# Designing a minibinder against a Sphingomonas DUF1488 protein

The target is a DUF1488 family protein from Sphingomonas.

Target sequence: MASSLVIDQNSLTDNDRERQVEFTAEIDGDDRDFAVKYAVLKELSGDEPEDDALELFERFSDEIVDVCAEAAMKKPSASLIVIDEGDLE

Starting minibinder: NIKIIIIYYIILIIIRLYKYLRFLRQNGFDSAREQRAYARREIARNPRAQRIFEQALIYRRQIRILRVRLNRALREQ

Here is the predicted structure of the unmutated complex.
């Protein structure tokens, strides 16, 4: 059964130092922490993030939610789920 | 040029898959993001709608993969 993933918009943070967008999301009633690397935003948009990582995240949020849900199923015990460009396939 | 031909076919496949997703969305499947969990619960109680929804998930994944390949190909051009 496909999981529902709901991003906590108040948790959404652009971490330019680590070059990732961080957030908490609810999956089937459980809160999980995610980090989506800038490389993912680059592959989805075709352009390197340039102070617009959160804008790119929002633009591709449907794709990102699908990838995050898939990754969470593969890593049920991880305290932080890091999404990189390898997770796009 | 073979690279241009490959890019063209990727675009055509993306368009075909996107038309099918639009059809599903217009028929009440894969609604707006903020209602996604609600829609999935309602569809899961109906085996036919569940099957259609799962097919939409497959198409979204295919579009994502092809978009990434297209972007990579355009960058390397």
């Amino acid at each position: 059964m496909a999981s529902s993933l709901v991003i906590d918009q108040n948790s959404l943070t652009d971490n330019d130092r680590e070059r990732q967008v961080e957030f908490t999301a609810e999956i089937d009633g459980d809160d999980r922490d995610f980090a989506v690397k800038y490389a993912v935003l680059k592959e989805l948009s075709g352009d390197e993030p340039e102070d617009d990582a959160l804008e790119l995240f929002e633009r591709f949020s449907d794709e990102i939610v699908d990838v995050c849900a898939e990754a969470a199923m593969k890593k049920p015990s991880a305290s932080l789920i890091v999404i990189d460009e390898g997770d796009l396939e | 040029n073979i690279k241009i031909i490959i890019i063209y076919y990727i675009i055509l496949i993306i368009i075909r898959l996107y038309k099918y997703l639009r059809f599903l969305r217009q028929n009440g499947f894969d609604s707006a993001r903020e209602q996604r969990a609600y829609a999935r619960r309602e569809i899961a109680r109906n085996p036919r709608a569940q099957r259609i929804f799962e097919q939409a998930l497959i198409y979204r994944r295919q579009i994502r993969i092809l978009r990434v390949r297209l972007n990579r190909a355009l960058r390397e051009q």

All structures and changes in binding described here are computational predictions, with no measurement to confirm them.

## The binder's second and third helices

The first round makes the swaps R33E/L57R/N71R in the binder, and the variant ranks far lower than the starting design, our initial template. Originally, R33 hydrogen-bonds to target S61, L57 grazes target A2 and D66, and N71 hydrogen-bonds to the backbone of target E43 and L44. Arginine may be too long to replace asparagine so close to a backbone, but the variant has no reliable bound structure in which to check.

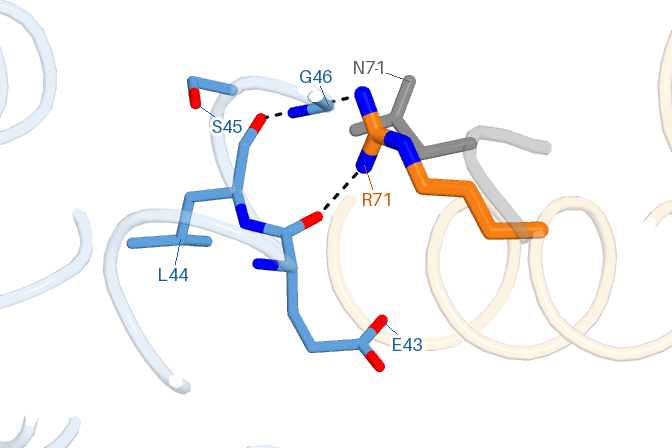
N71R beside target E43, L44, S45 and G46, with the old side chain in gray, the new one in orange and target residues in blue. The close-ups each come from a single predicted structure, whose polar contacts are dashed; a bond that most other predictions lack is treated as absent in the text.

Next comes S31E/R33E/E54I, which also ranks far lower. Of the replaced residues, only R33 has a lasting contact with the target, and the variant cannot be placed with confidence. Extra negative charge could be unwelcome near this acidic target, though the contacts do not establish a cause.

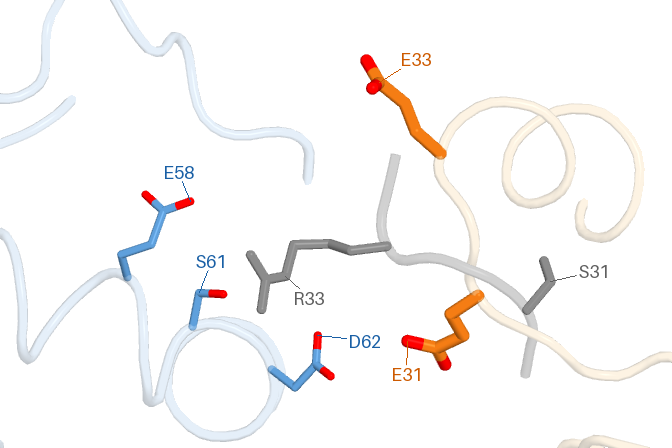
R33E and S31E near target E58, S61 and D62, with the variant laid onto the earlier design's pose.

R33E/V68F/N71R likewise ranks far below the template. Binder V68 normally rests against target E43 and L88, one helical turn from N71. Enlarging both side chains might crowd that patch, but the variant's binding position is uncertain. The starting design remains the template.

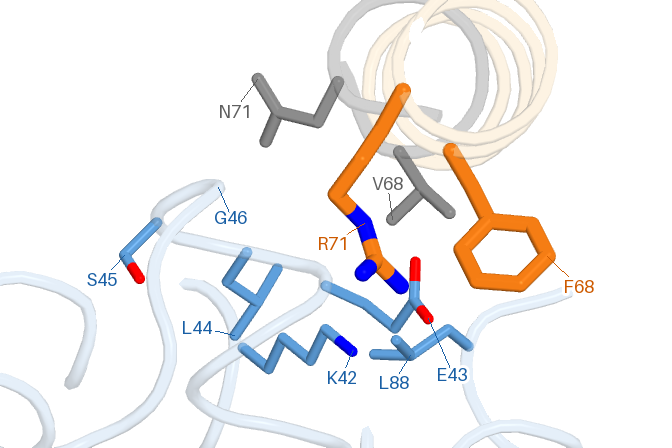
V68F and N71R overlaid on the earlier design's pose, near target K42 through G46 and L88.

With R33E/A44G/F53N, the design ranks far higher and becomes the new template. The contacts do not explain the gain. E33 gives up the hydrogen bond to target S61, position 44 has no steady partner before or after, and N53 brushes target A2 just as phenylalanine does. Binder R36 even loses its salt bridge to target D66.

Glycine in the loop might let the helices settle differently, but no single swap can take the credit. We do learn that R33E, shared by every round so far, is tolerated in some company.

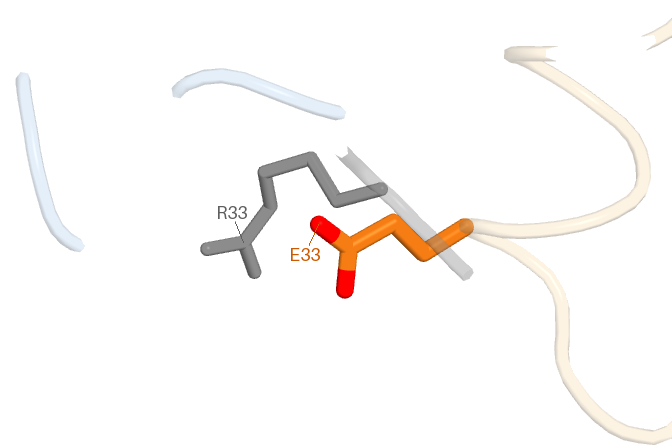
R33E, with the old binder laid onto the new pose and no target residue close enough to draw.

## Around the target's E43 and L44

On the new template, E54D/R64H/R75D ranks far lower. Binder R64 lies along target L44, E63, V67 and L88, forms a salt bridge with target E70 and hydrogen-bonds to the L88 backbone. Histidine is shorter and mostly neutral, so it probably cannot do all of this. R75D also puts an acid where the binder had a salt bridge to target E43. No dependable complex emerges to separate these effects.

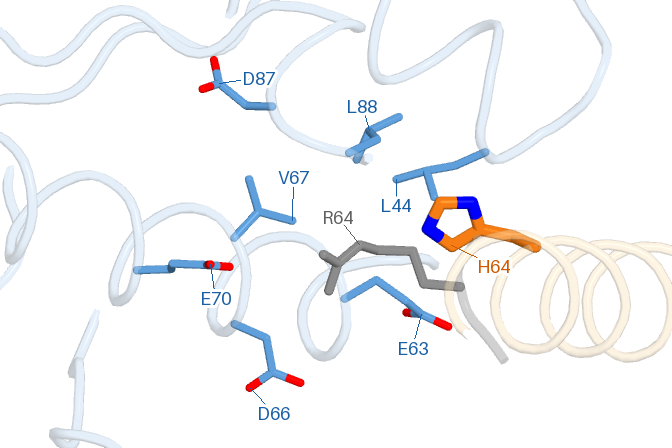
R64H among target L44, E63, D66, V67, E70, D87 and L88.

The ranking drops just as clearly for R51A/V68L/N71F, which lands far below the template. L68 keeps valine's contacts with target E43 and L88, and position 51 stays out of contact. F71, however, only skims target E43, L44 and S45, since its ring cannot make asparagine's hydrogen bonds. Binder R72 also lets go of target E43, and R64 of target L44. These losses plausibly outweigh the return of R36's salt bridge to target D66.

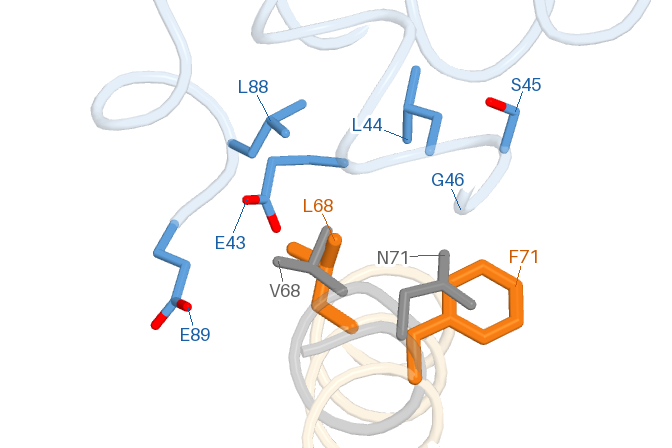
V68L and N71F beside target E43 through G46, L88 and E89.

R16T/A32S/I43A ranks higher, and all three swaps join the template. Positions 16 and 32 have no stable target contact in either form, while alanine at loop position 43 drops a faint touch on target A2. Elsewhere, binder R36 regains its salt bridge to target D66. The benefit may be indirect, perhaps a small shift of the second helix, although the previous round shows that this bridge alone does not guarantee a gain.

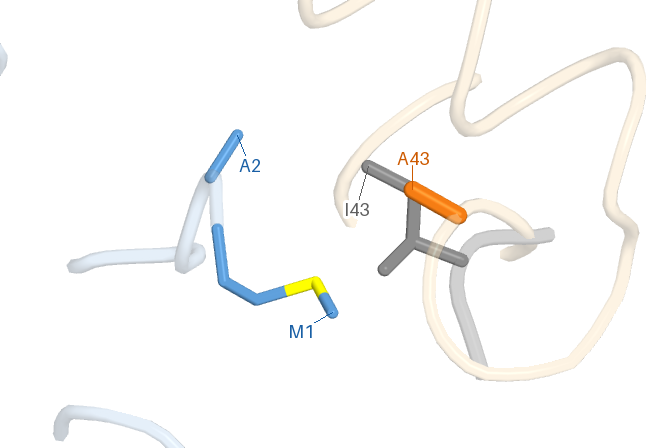
I43A near target M1 and A2.

The following round, L57F/R72I/R75K, ranks far lower than this updated template. F57 keeps leucine's contacts with target A2 and D66 and adds target E70, while K75 still pairs with target E43. Isoleucine at 72, though, loses the salt bridges to target E43 and E89. Binder V68 shifts from target E43 toward E89, and R64 comes away from target L44 and E63. Removing a positive charge between two glutamates is a likely cost.

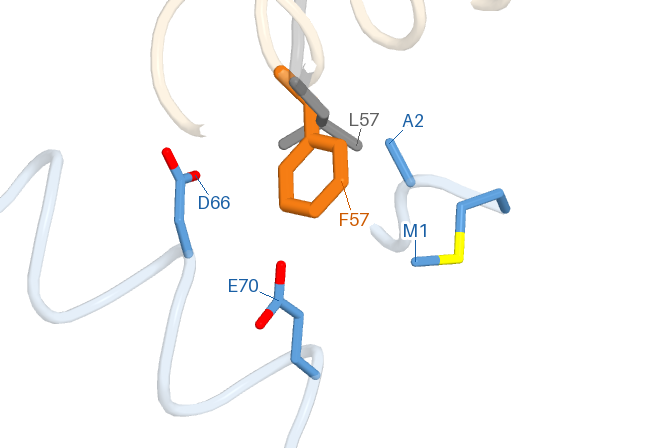
L57F with target M1, A2, D66 and E70.

R64W/I65N/R72N sends the design far lower in the ranking. The template uses R64 for its salt bridge to target E70, I65 to lean on target E89, and R72 to pair with target E43 and E89. The variant finds no convincing placement, plausibly because it strips both charge and close fit from a face that meets several acids.

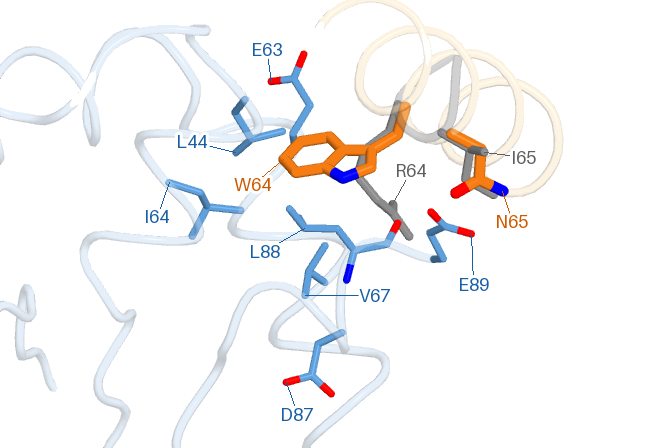
R64W and I65N laid onto the earlier design's pose, near target residues including L44, E63, V67, L88 and E89.

Combining L57F/N71D/R75F also gives a far lower rank. Aspartate is about the size of asparagine but lacks the amide that can donate hydrogen bonds to the target backbone at E43 and L44. It also brings negative charge toward target E43 just as R75F removes a positive partner. That is a chemical inference, since the bound arrangement is unresolved.

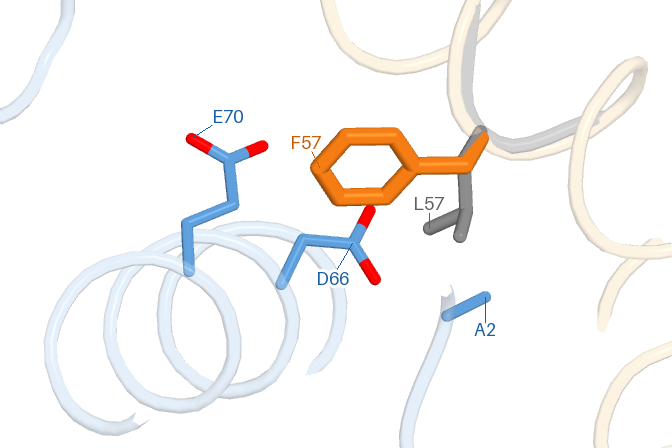
L57F near target A2, D66 and E70, with the variant superimposed on the earlier design's pose.

## The target's acidic helix and C-terminus

R40V/Q50N/R64E ranks far beneath the template. Before the swaps, binder R40 rests on target S4 and Q50 on target M1. The most suspicious change is the charge reversal at 64, which would set a glutamate between target E63 and E70. Repulsion could explain why no trustworthy complex is predicted, though the other swaps may contribute.

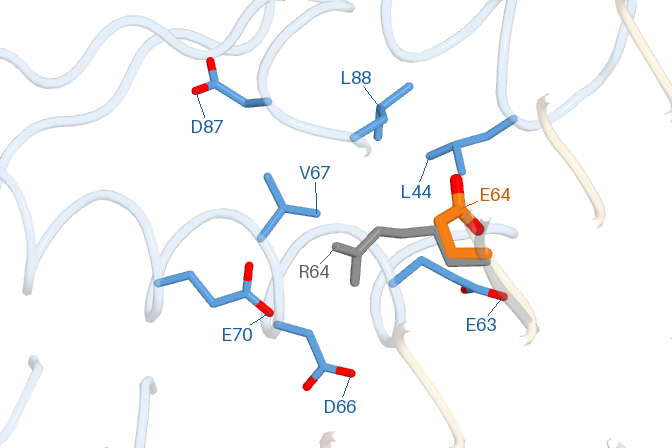
R64E on the earlier design's pose, surrounded by target L44, E63, D66, V67, E70, D87 and L88.

For R40E/E54L/R61K the rank is about the same, and the template is kept. E40 only grazes target S4 and V6, where arginine sits more firmly on S4, while L54 turns a light touch on target A2 into closer packing. K61 trades a hydrogen bond to the backbone of target E89 for a salt bridge with target E70. Either these positions are tolerant or their gains and losses cancel.

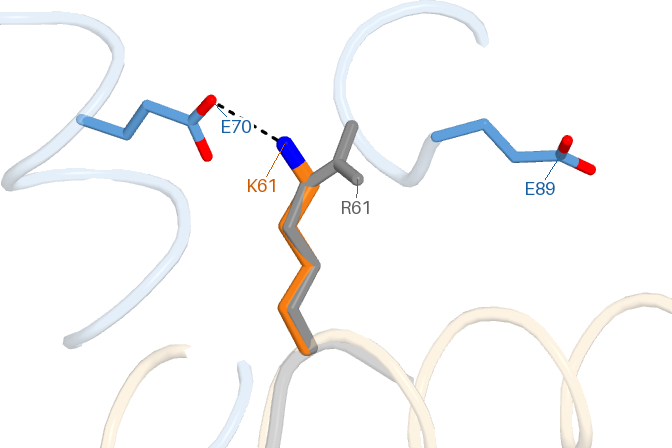
R61K with target E70 and E89.

R64W/I65N/V68Y comes out far lower. In the template, R64 and V68 both contact target L88, with I65 against neighboring target E89. Two large aromatic rings may not fit where a flexible arginine and a compact valine do, and tryptophan cannot replace the salt bridge to target E70. The predicted placement is too uncertain to confirm this.

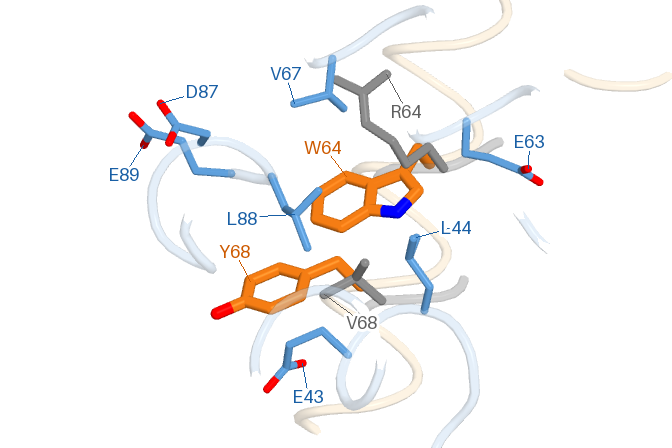
R64W and V68Y beside target E43, L44, E63, V67, D87, L88 and E89.

Swapping three arginines, R60F/R64V/R67Y, leaves the design ranked far lower. The originals run along one face of the binder's third helix and pair with target D66, E70 and E63, respectively. R67 also lies against target L44 and F60. Uncharged replacements would leave those acids without these partners, which may be why the variant has no well-defined binding mode.

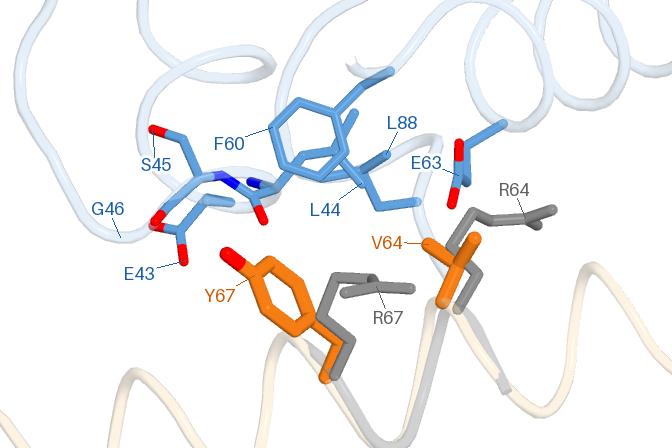
R64V and R67Y placed on the earlier design's pose, near target E43 through G46, F60, E63 and L88.

## The target's backbone from E43 to G46

R36H/R60K/N71S ranks far lower. K60 preserves the salt bridge to target D66, but H36 loses arginine's bridges to target D62 and D66. S71 makes only glancing contact with target E43, suggesting that serine is too short to reproduce asparagine's backbone hydrogen bonds. Binder L57 and R64 also lose some packing, and a new hydrogen bond from R72 to the backbone of target E85 apparently does not compensate.

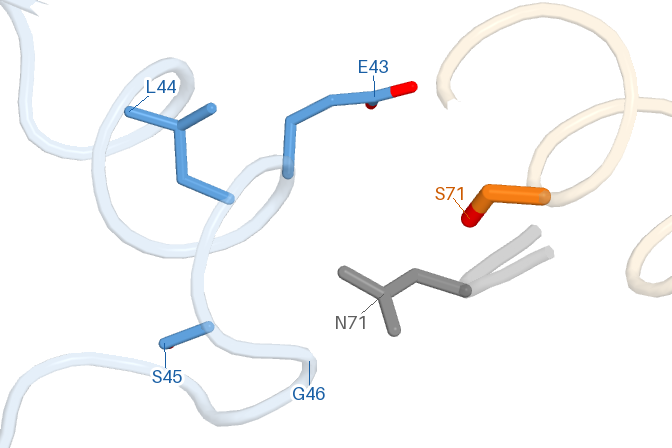
N71S beside target E43, L44, S45 and G46.

Serine appears again in R67Q/N71S/R75L, and the rank falls a long way. The backbone hydrogen bonds at binder position 71 disappear once more. Q67 merely brushes target E63, giving up the salt bridge and the contacts with target L44 and F60, while L75 no longer engages target K42 or E43. Binder R64 slips off target L44 and V68 off target E43, so this whole end of the helix seems to loosen.

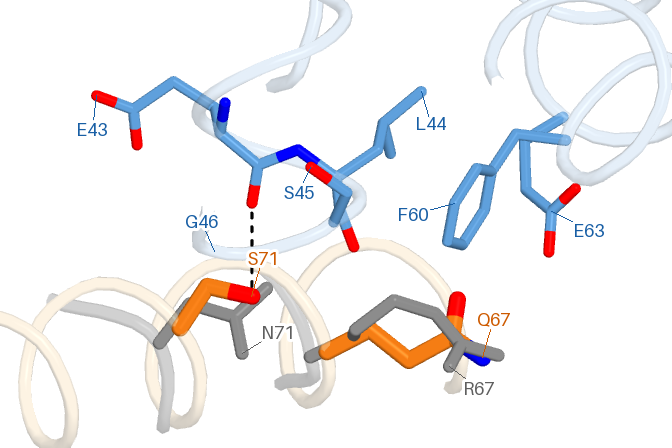
N71S and R67Q with target E43 through G46, F60 and E63.

## Packing and charge along the binder's third helix

S31E/L57M/V68I ranks far lower too. The swapped residues' own contacts offer little explanation: E31 stays clear of the target, M57 still meets target A2 and D66, and I68 still meets target E43 and L88. The differences lie elsewhere. Binder R40 gains contacts with target D62 and V65, while R36 loses its bridge to target D66, R72 its packing on target E43 and R75 its packing on target K42. Small changes in shape may be enough to reseat the binder.

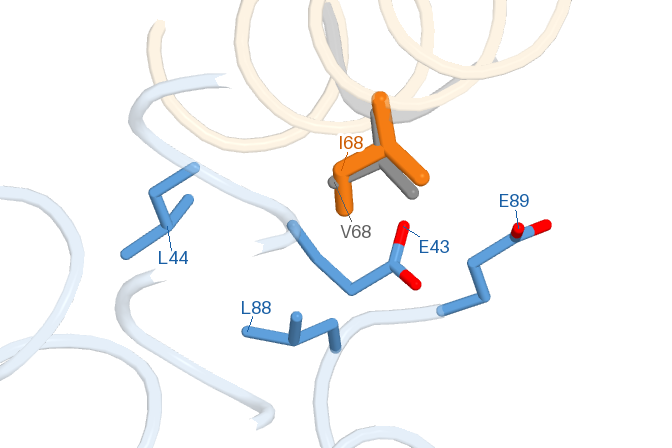
V68I near target E43, L44, L88 and E89.

With R36I/R64M/I65M, the design ranks far below the template. Methionine at 64 keeps arginine's packing against target L44, E63, V67 and L88, but loses the salt bridge to target E70 and the hydrogen bond to the L88 backbone. This hints that arginine's charged tip matters as well as its long stem. However, I36 also loses its salt bridges and M65 leaves target E89, so the cost cannot be assigned to one swap. Binder R61 gains a hydrogen bond to the backbone of target D87, without rescuing the rank.

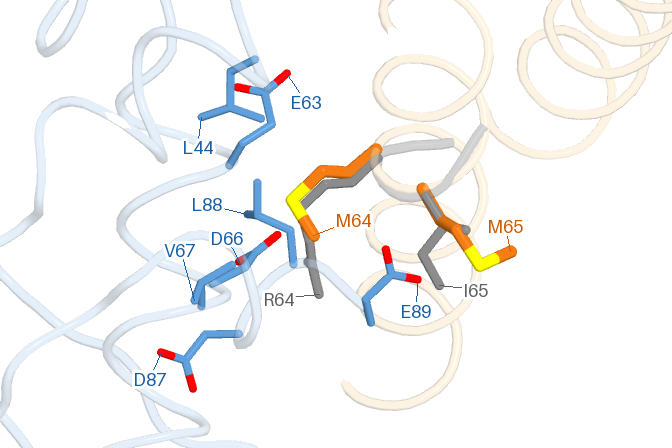
R64M and I65M among target L44, E63, D66, V67, D87, L88 and E89.

E54D/R60V/R69Y ranks far lower. Binder E54 only lightly touches target M1 and A2, whereas R60 and R69 form salt bridges with target D66 and E89. Neither valine nor tyrosine can supply that charge, which makes them the likelier causes, although the variant yields no reliable complex to inspect.

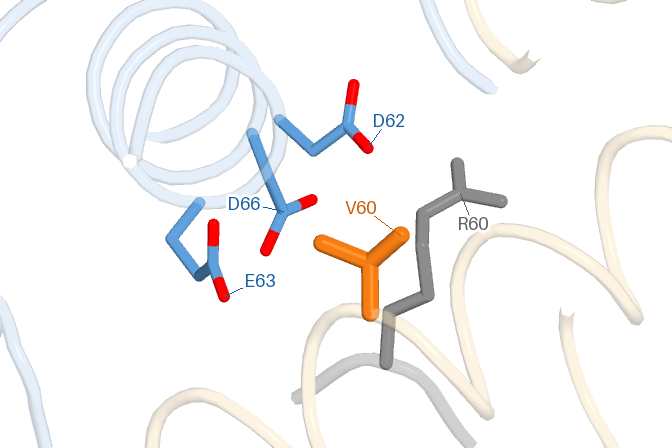
R60V beside target D62, E63 and D66.

## The interface as a whole

The best design combines R33E/A44G/F53N with R16T/A32S/I43A. It ranks far higher than the start, and its interface is predicted with confidence.

Final sequence: NIKIIIIYYIILIIITLYKYLRFLRQNGFDSSEEQRAYARREAGRNPRAQRINEQALIYRRQIRILRVRLNRALREQ

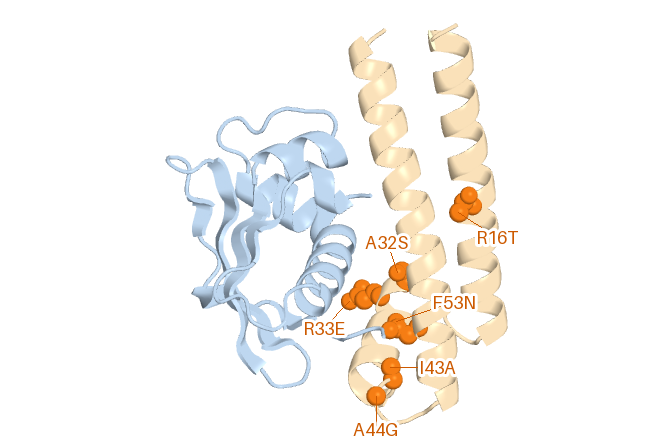
The whole final complex, with the target in pale blue, the binder in pale orange and side chains that differ from the start as orange spheres.

None of the retained swaps makes a firm contact with the target, so the predicted gain in binding may come from how the existing interface is presented. Because swaps always arrive in threes, preferences at individual positions remain inferences.

Above all, the predictions favor a positively charged third helix laid against the target's acids. Binder R64 is central, combining packing on target L44, V67 and L88 with a salt bridge to target E70. Around it, they favor long, basic side chains: R60 for target D66, R67 for target E63, R69 and R72 for target E89, and R72 and R75 for target E43. From the second helix, R36 reaches target D62 and D66.

Between those charges, the favored binder has hydrophobic L57 and I65, a compact valine at 68, and asparagine at 71 to hydrogen-bond with the target backbone. Every variant that changes binder position 64, 68 or 71 ranks far lower. The predictions therefore argue against neutralizing or reversing the key arginines, adding bulk at 68, or giving up the amide at 71. They leave more room at binder positions 40, 54 and 61, and favor exploring the loop between the second and third helices and other sites off the main contact face.